A leucine on an exposed β-strand of an ecdysozoan alpha-galactosidase sat at the centre of this site, offering a partner both backbone hydrogen bonds and a greasy side chain. A short helix and several loops lay alongside it.

Target: MDCVKYPRSCINENLYMEMADALVQGGYREAGYTNVHVDDCWMGRERDRASGRLVADPIRFPSGMRNLARYMHARGLKFGIYEDYGTKTCAGFPGSYGYLKVDADTFAEWEVDYLKLDGCNIDTDLMPKG

Starting 65-residue minibinder: SPSNYRIPVEFIFLFKDEDGNDVTLKAEEMYMSPDDDEMSGIATDQDGDEWDVTVSDDGVEVEKV

This is the structural model for those sequences.
């Protein structure tokens, strides 16, 4: 799904809240399916200029990511979020390069349980030594 | 170091090794060095092996322990 080309078909906060409700109502949480993860394309195209913080897309996530994390926690679920450690995500949104402290602090303040950190344009620095 | 603080978020690093194989590293405890804008910690791969991880402005460096 291309959030640039098809914004009405892209992910939004209601999708993830519905997924959470289904995990509980369908018995999946009791069966051990306790994670809801937000993939790429959740953020706005620009960081907040004053703070440098990532901003959730105001149309698709109007309540913000902290509210969504708390929605999951109220249902006994864990909330995961996506970011890239380069300059841009795979879909072209802001990456964490140069903002590592700001972003780590931001996700902690939003009460995110886990962060998937990708490297769509990373060099081979991730290669194992041995 | 004493200046580092723990980030209360699990980090999951996704990359391909030199042979093109998918590697997933999970780090329950990453520590931020605020003066250097650098994170470090120990991660575990899908086979249970441990890796040293450092994330900085120069990129992500991993080393199997």
């Amino acid at each position: 799904m291309d959030c640039v080309k098809y914004p009405r078909s892209c992910i939004n906060e209601n999708l993830y809240m519905e997924m959470a409700d289904a995990l509980v109502q369908g018995g999946y949480r009791e069966a051990g399916y306790t994670n809801v993860h937000v993939d790429d394309c959740w953020m706005g195209r620009e960081r907040d200029r004053a703070s440098g913080r990532l901003v959730a897309d105001p149309i698709r996530f109007p309540s913000g990511m902290r509210n969504l994390a708390r929605y999951m926690h109220a249902r006994g679920l864990k909330f995961g979020i996506y970011e890239d450690y380069g300059t841009k995500t795979c879909a072209g949104f802001p990456g964490s390069y140069g903002y590592l402290k700001v972003d780590a602090d931001t996700f902690a303040e939003w009460e995110v349980d886990y962060l998937k950190l990708d490297g769509c344009n990373i060099d081979t620095d991730l290669m194992p030594k041995g | 170091s004493p200046s580092n603080y723990r980030i209360p978020v699990e980090f999951i690093f996704l990359f391909k090794d030199e042979d093109g194989n998918d590697v997933t590293l999970k780090a329950e405890e990453m520590y931020m060095s605020p003066d250097d804008d650098e994170m470090s910690g120990i991660a575990t791969d899908q086979d249970g092996d441990e890796w040293d991880v450092t994330v900085s402005d120069d990129g992500v460096e991993v080393e199997k322990v």

That leucine was target L115, part of the Y114–L117 strand that paired with the binder's first strand. Below, residues numbered up to 65 are the binder's and higher numbers are the target's. All structures were computer models, and every effect on binding was predicted from them rather than measured.

Trial 1 combined E10R, F13Y, L14A and E61D. E10 had paired its backbone with D113 and L115 and rested against Y114, F13 had touched L117, L14 had hydrogen-bonded to the L117 backbone, and E61 had no steady partner. Predicted affinity fell sharply. No reliable complex emerged, perhaps because three mutations hit the pairing strand at once.

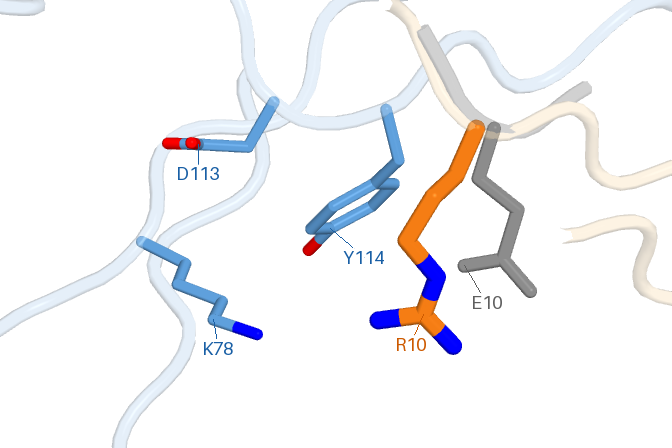
E10R near target K78, D113 and Y114, with the old side chain gray, the new one orange and target residues blue. In every panel, a dashed line is a polar contact in that particular model; some don't hold up in repeat predictions, and the text doesn't count them.

Trial 2 tried Y5W, E10H, F13Y and E38L. Besides the two strand positions, this altered Y5, hydrogen-bonded to D105, and E38, which grazed L100. The variant was far less likely to bind, by the model. Its placement was too uncertain to single out a cause.

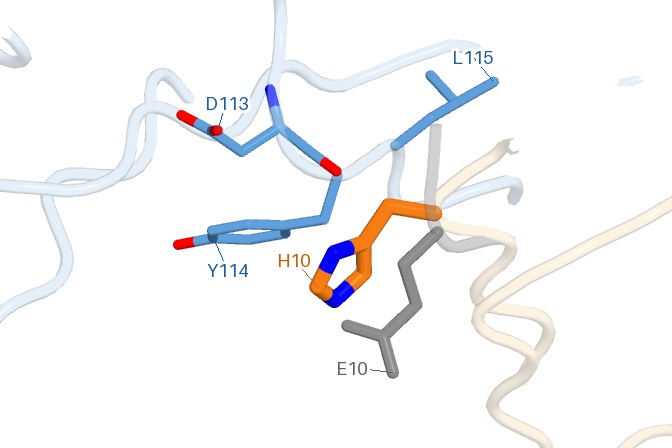
E10H, overlaid on the earlier pose, with target D113, Y114 and L115.

Trial 3 made only L14E, where leucine had contributed a backbone bond to L117. Predicted affinity increased, and this became the working design. E14 lay against K116 and formed a salt bridge with it, while V55 reached L117 and D37 gained a bond to the L100 backbone. Pairing an acid with the neighbouring lysine probably outweighed the few contacts lost.

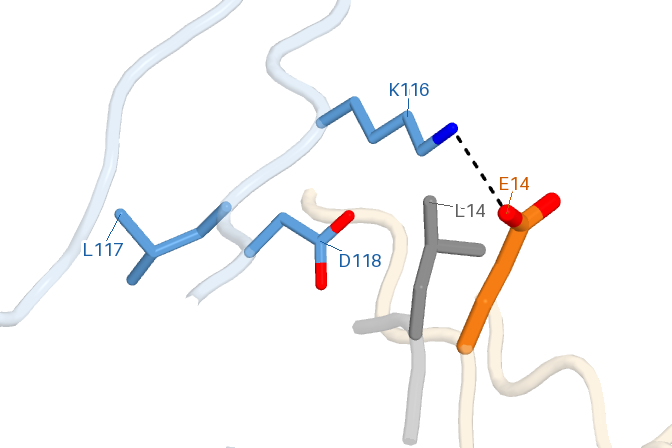
L14E beside target K116, L117 and D118.

Trial 4 brought Y5F, E14R, D37Y and E61D. Y5 had bonded to D105, E14 to K116, and D37 to the backbone of L100 and K101, while E61 was free. The set was predicted to be harmful. The binder shifted, F5 moved to F107 and A108, and R14 paired with D118. Those new contacts apparently did not repay the loss of three polar anchors.

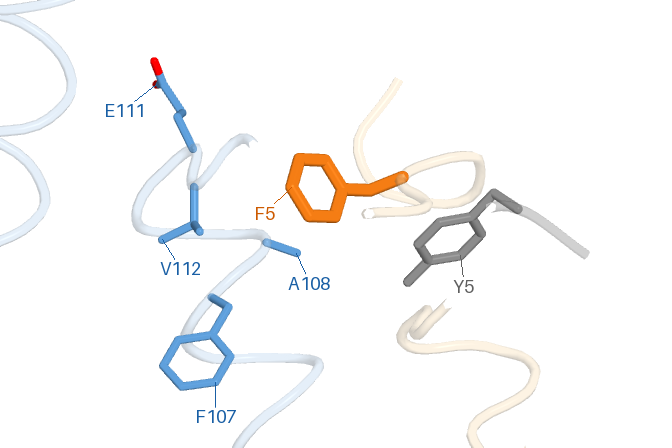
Y5F near target F107, A108 and V112, with the old binder overlaid on the new pose.

Trial 5 tested F13L alone, replacing a ring that had leaned on L117. Predicted affinity dropped steeply. L13 ended up against Y85 and M127, and P8 now paired with L115, suggesting that the strand had slipped out of register. In this background, the ring may have helped hold the alignment.

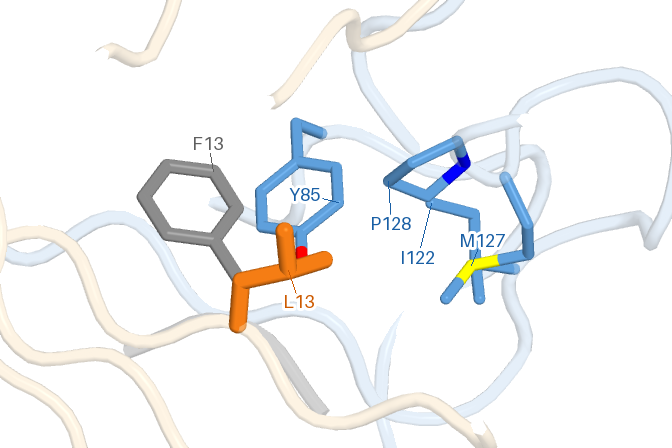
F13L near target Y85 and M127, with the old binder overlaid on the new pose.

Trial 6 combined E10L, D37E, V62Y and E63M. E10 had been strand-paired, D37 had bonded to L100 and K101, and V62 and E63 had brushed L126 and K129, respectively. The model made binding much less likely. L10 kept the pairing and Y62 met L126, but E37 lost both backbone bonds and P34 left K101, a plausible part of the cost.

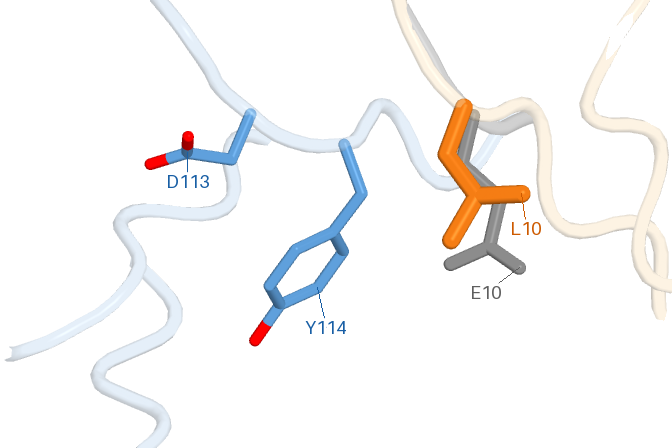
E10L beside target D113 and Y114.

Trial 7 introduced V9M, F13L, D57N and E61V. V9 had sat among F107, A108, Y114 and L115, F13 against L117, and D57 against Y97 with a bond to the G98 backbone. E61 had been unengaged. Predicted affinity rose, and all four mutations entered the working design.

M9 now touched F107, A108 and V112, N57 kept its predecessor's contacts, and V61 met K129. L13 only skimmed L117, yet the strand stayed in register, so the effect of F13L evidently depended on context. Added nonpolar contact and two fewer negative charges may have helped, but no mutation could be credited individually.

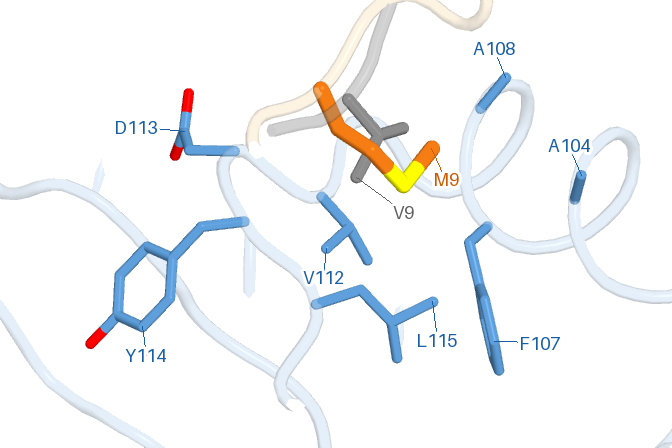
V9M among target F107, A108, V112, Y114 and L115.

Trial 8 made E10M, E18W, D37L and V62H. E10 and D37 had held their usual backbone bonds, V62 had rested on L126, and E18 had no regular contact. Predicted affinity decreased. M10 preserved the pairing and W18 found no partner, while L37 could not hydrogen-bond and H62 left L126. Those two losses were the likeliest explanation.

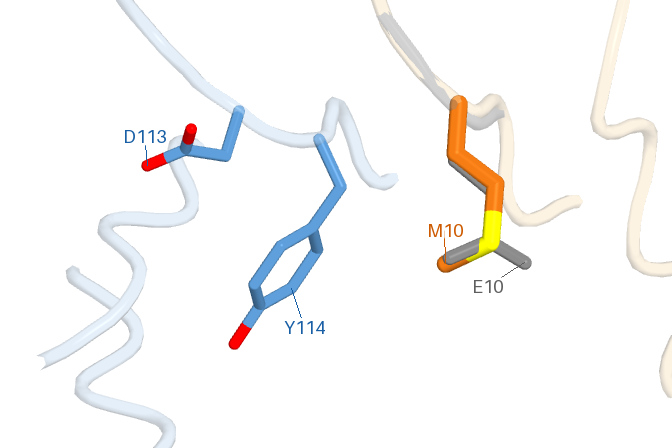
E10M next to target D113 and Y114.

Trial 9 tried I7V, E10R, L13F and D37E, at residues that had touched A104, the D113–L115 stretch, L117 (lightly) and L100/K101, respectively. Together they were predicted to be very harmful. R10 stayed paired and F13 regained L117, but V7 hardly reached A104, and both the D37 and Y5 hydrogen bonds disappeared. The grip around the helix seemed to have loosened.

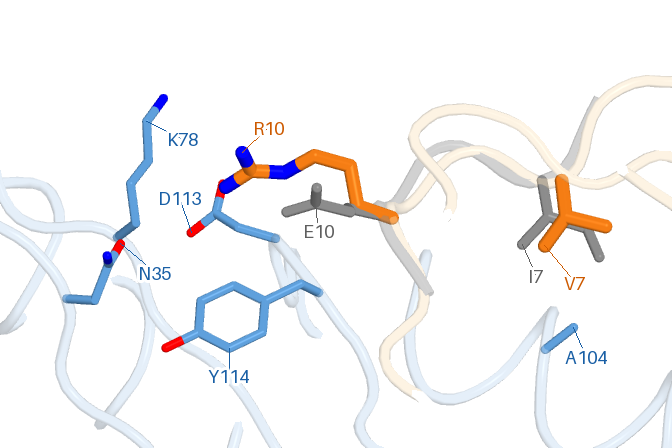
E10R and I7V with target K78, A104, D113 and Y114.

Trial 10 combined I7M, M9S, E10K and D37S. I7 had covered A104, M9 the patch around F107, E10 the strand, and D37 the start of the helix. Predicted affinity plunged, and the model could not place the binder with confidence. Small serines might have served neither the greasy patch nor the backbone bonds, though no contacts were available to check this.

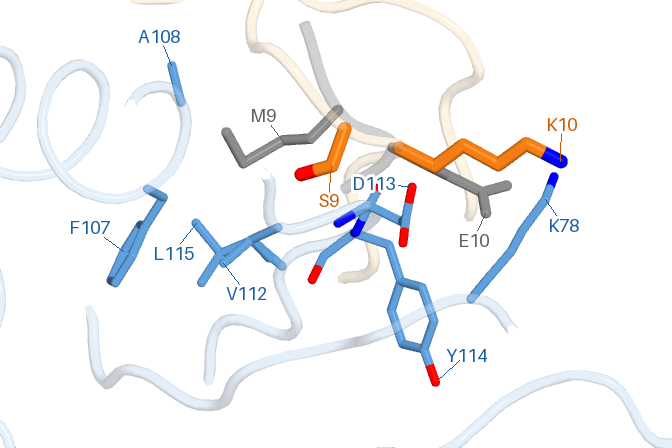
M9S and E10K near target F107, A108, V112 and Y114.

Trial 11 paired M9Y and E10P with L13F and D37E. M9 had touched F107, A108 and V112, E10 had bonded to D113 and L115, L13 had grazed L117, and D37 had held L100 and K101. Binding became less likely, by the model. Y9 made extensive contacts, including a bond to the A104 backbone, but P10, lacking an amide hydrogen, lost D113. With the D37 bonds also gone, the losses probably dominated.

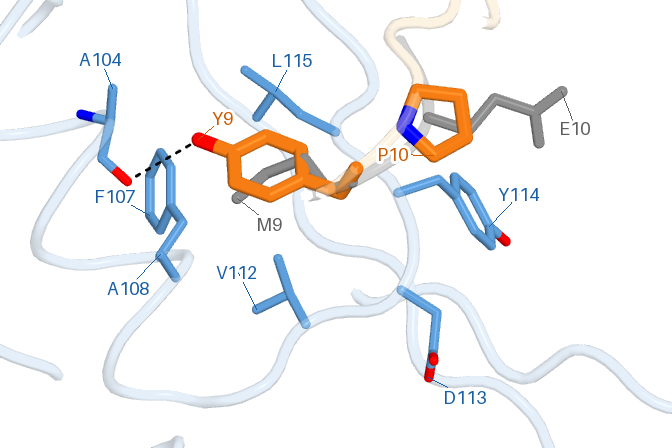
M9Y and E10P with target A104, F107, D113 and Y114.

Trial 12 made M9I, I12H, E14G and V55L. M9 had faced F107, I12 had touched Y114 and paired with L115 and L117, E14 had bridged to K116, and V55 had contacted L100 and L117. Predicted affinity fell. The binder slid, putting I9 against L115 and L117 and L55 against Y85. Histidine and glycine favor strands less than isoleucine does, which may have encouraged the slip, and the salt bridge vanished.

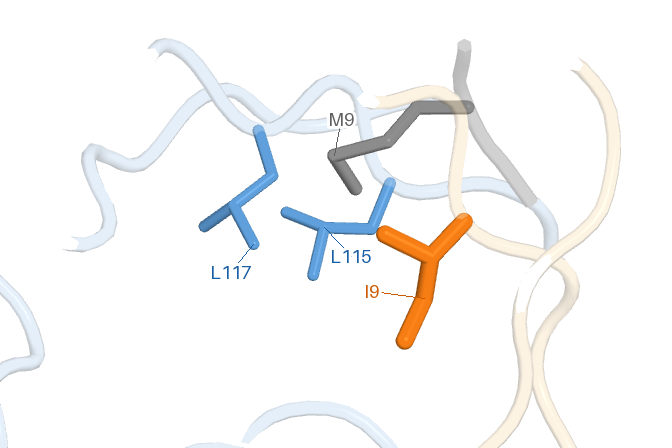
M9I beside target L115 and L117, with the old binder overlaid on the new pose.

Trial 13 introduced F11Y, L13R, M32I and D37Q. F11 had covered L115 and L117, L13 had skimmed L117, and M32 and D37 had both met L100 and K101. A large decrease in predicted affinity followed. In a shifted pose, I32 kept its partners, but Y11 lost L115, Q37 turned to Y97, and I12 lost its bond to L117. More polar groups may have suited this leucine-rich surface poorly.

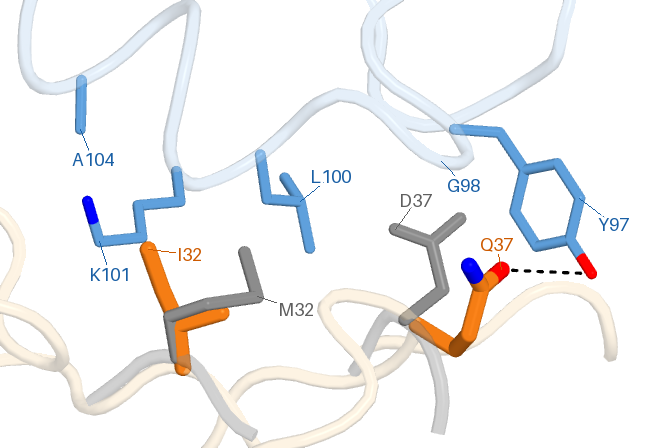
D37Q and M32I near target Y97, L100 and K101, with the old binder overlaid on the new pose.

Trial 14 tried I7M, F11N, L13Y and G59S. I7 had touched A104, F11 both strand leucines and L13 just the edge of L117, while G59 had no lasting contact. The combination was predicted to be severely harmful, and no dependable pose was found. Exchanging a central hydrophobic ring for asparagine was a reasonable but unproven suspect.

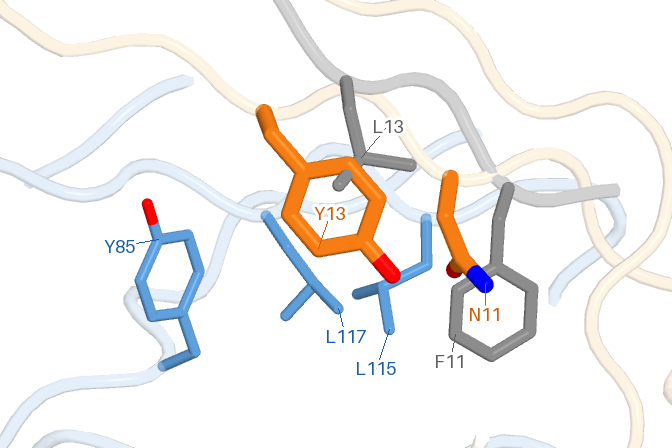
F11N and L13Y near target Y85, L115 and L117.

Trial 15 combined P8Y, M9R, F11M and E14L. P8 had rested on A108, M9 on the neighbouring greasy patch and F11 on the leucines, with E14 bridging to K116. Predicted affinity decreased greatly. Y8 reached A104, F107 and L115, M11 kept both leucines, and R9 turned away to pair with D113. Losing the K116 salt bridge and E10's backbone bond to D113 probably cost more than these contacts returned.

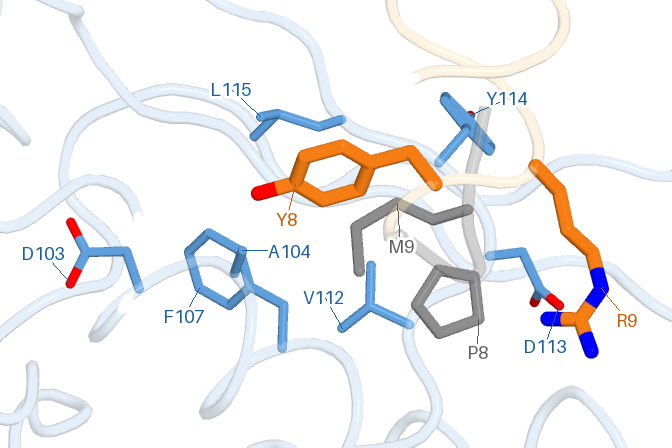
M9R and P8Y with target A104, F107, D113 and L115.

Trial 16 made I12E, L13Y, D37E and V55I. I12 had lain against Y114, L13 close to L117, D37 on the L100/K101 backbone, and V55 against L100 and L117. By the model, this variant was much less likely to bind. E12 stayed paired but traded Y114 for K116, Y13 made only glancing contacts, and I55 changed little. Lost nonpolar contact may have compounded the missing D37 and Y5 bonds.

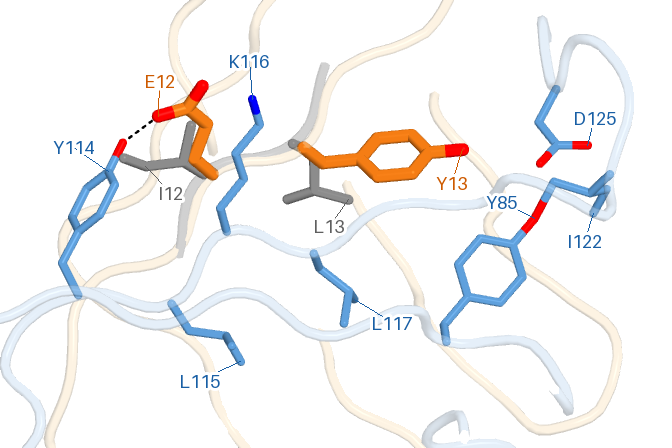
I12E and L13Y with target Y85, Y114, K116 and L117.

Trial 17 brought Y5P, I12Y, M39R and N57F. Y5 had bonded to D105, I12 had touched Y114, M39 had lightly met L100, A104 and L117, and N57 had bonded to G98. Predicted affinity fell drastically. Without a trustworthy pose the cause stayed open, although two hydrogen-bonding side chains were gone and a charge had arrived near greasy residues.

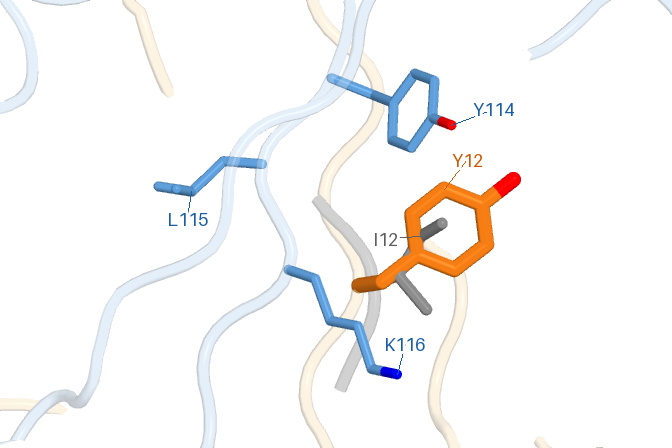
I12Y beside target Y114, L115 and K116.

Trial 18 isolated D37E, lengthening the side chain that had bonded to the backbone of L100 and K101. This was predicted to be harmful. E37 merely brushed L100, and although D36 picked up K101, the Y5–D105, I7–A104 and P34–K101 contacts were lost. Aspartate seemed to have the right reach to cap the start of the target helix, where backbone amides are exposed. The same charge one carbon farther out did not substitute.

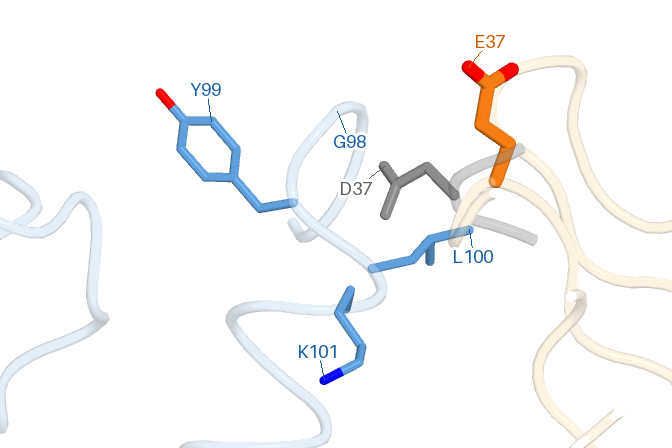
D37E near target G98, Y99, L100 and K101.

The best design came from trial 7 and carried V9M, F13L, L14E, D57N and E61V. Its predicted affinity was far above the starting design's, with a confidently modelled interface.

Final sequence: SPSNYRIPMEFILEFKDEDGNDVTLKAEEMYMSPDDDEMSGIATDQDGDEWDVTVSNDGVVVEKV

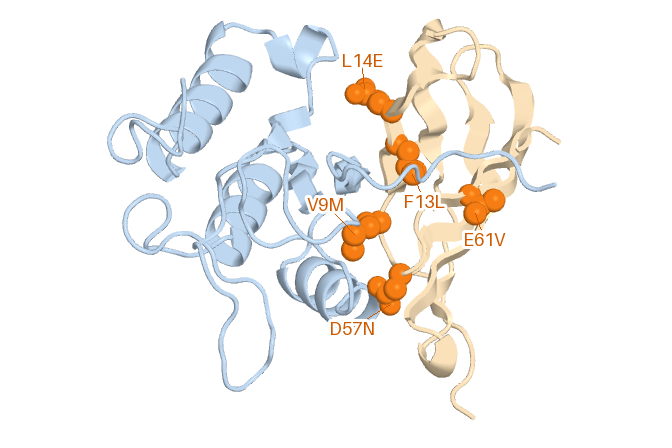
The final complex, with the target pale blue, the binder pale orange and side chains that differ from the start as orange spheres.

For this target, the predictions favored a strand held in register, with binder positions 10 and 12 pairing to D113, L115 and L117. Around it they favored hydrophobic side chains: I7 on A104, M9 on F107, A108 and V112, F11 over the two leucines, and I12 against Y114. M32 and V55 covered L100, while F15, V60 and V62 covered L126.

The best-supported polar choices were glutamate at 14 for K116 and aspartate at 37 for the L100/K101 backbone, each tested by a single mutation. Y5 and N57 added bonds to D105 and G98. The predictions argued against lengthening D37, putting polar residues on the greasy patches, or shrinking position 13 without checking the register. Every variant that replaced E10 also did worse, but always alongside other mutations, so the need for glutamate there remained unsettled.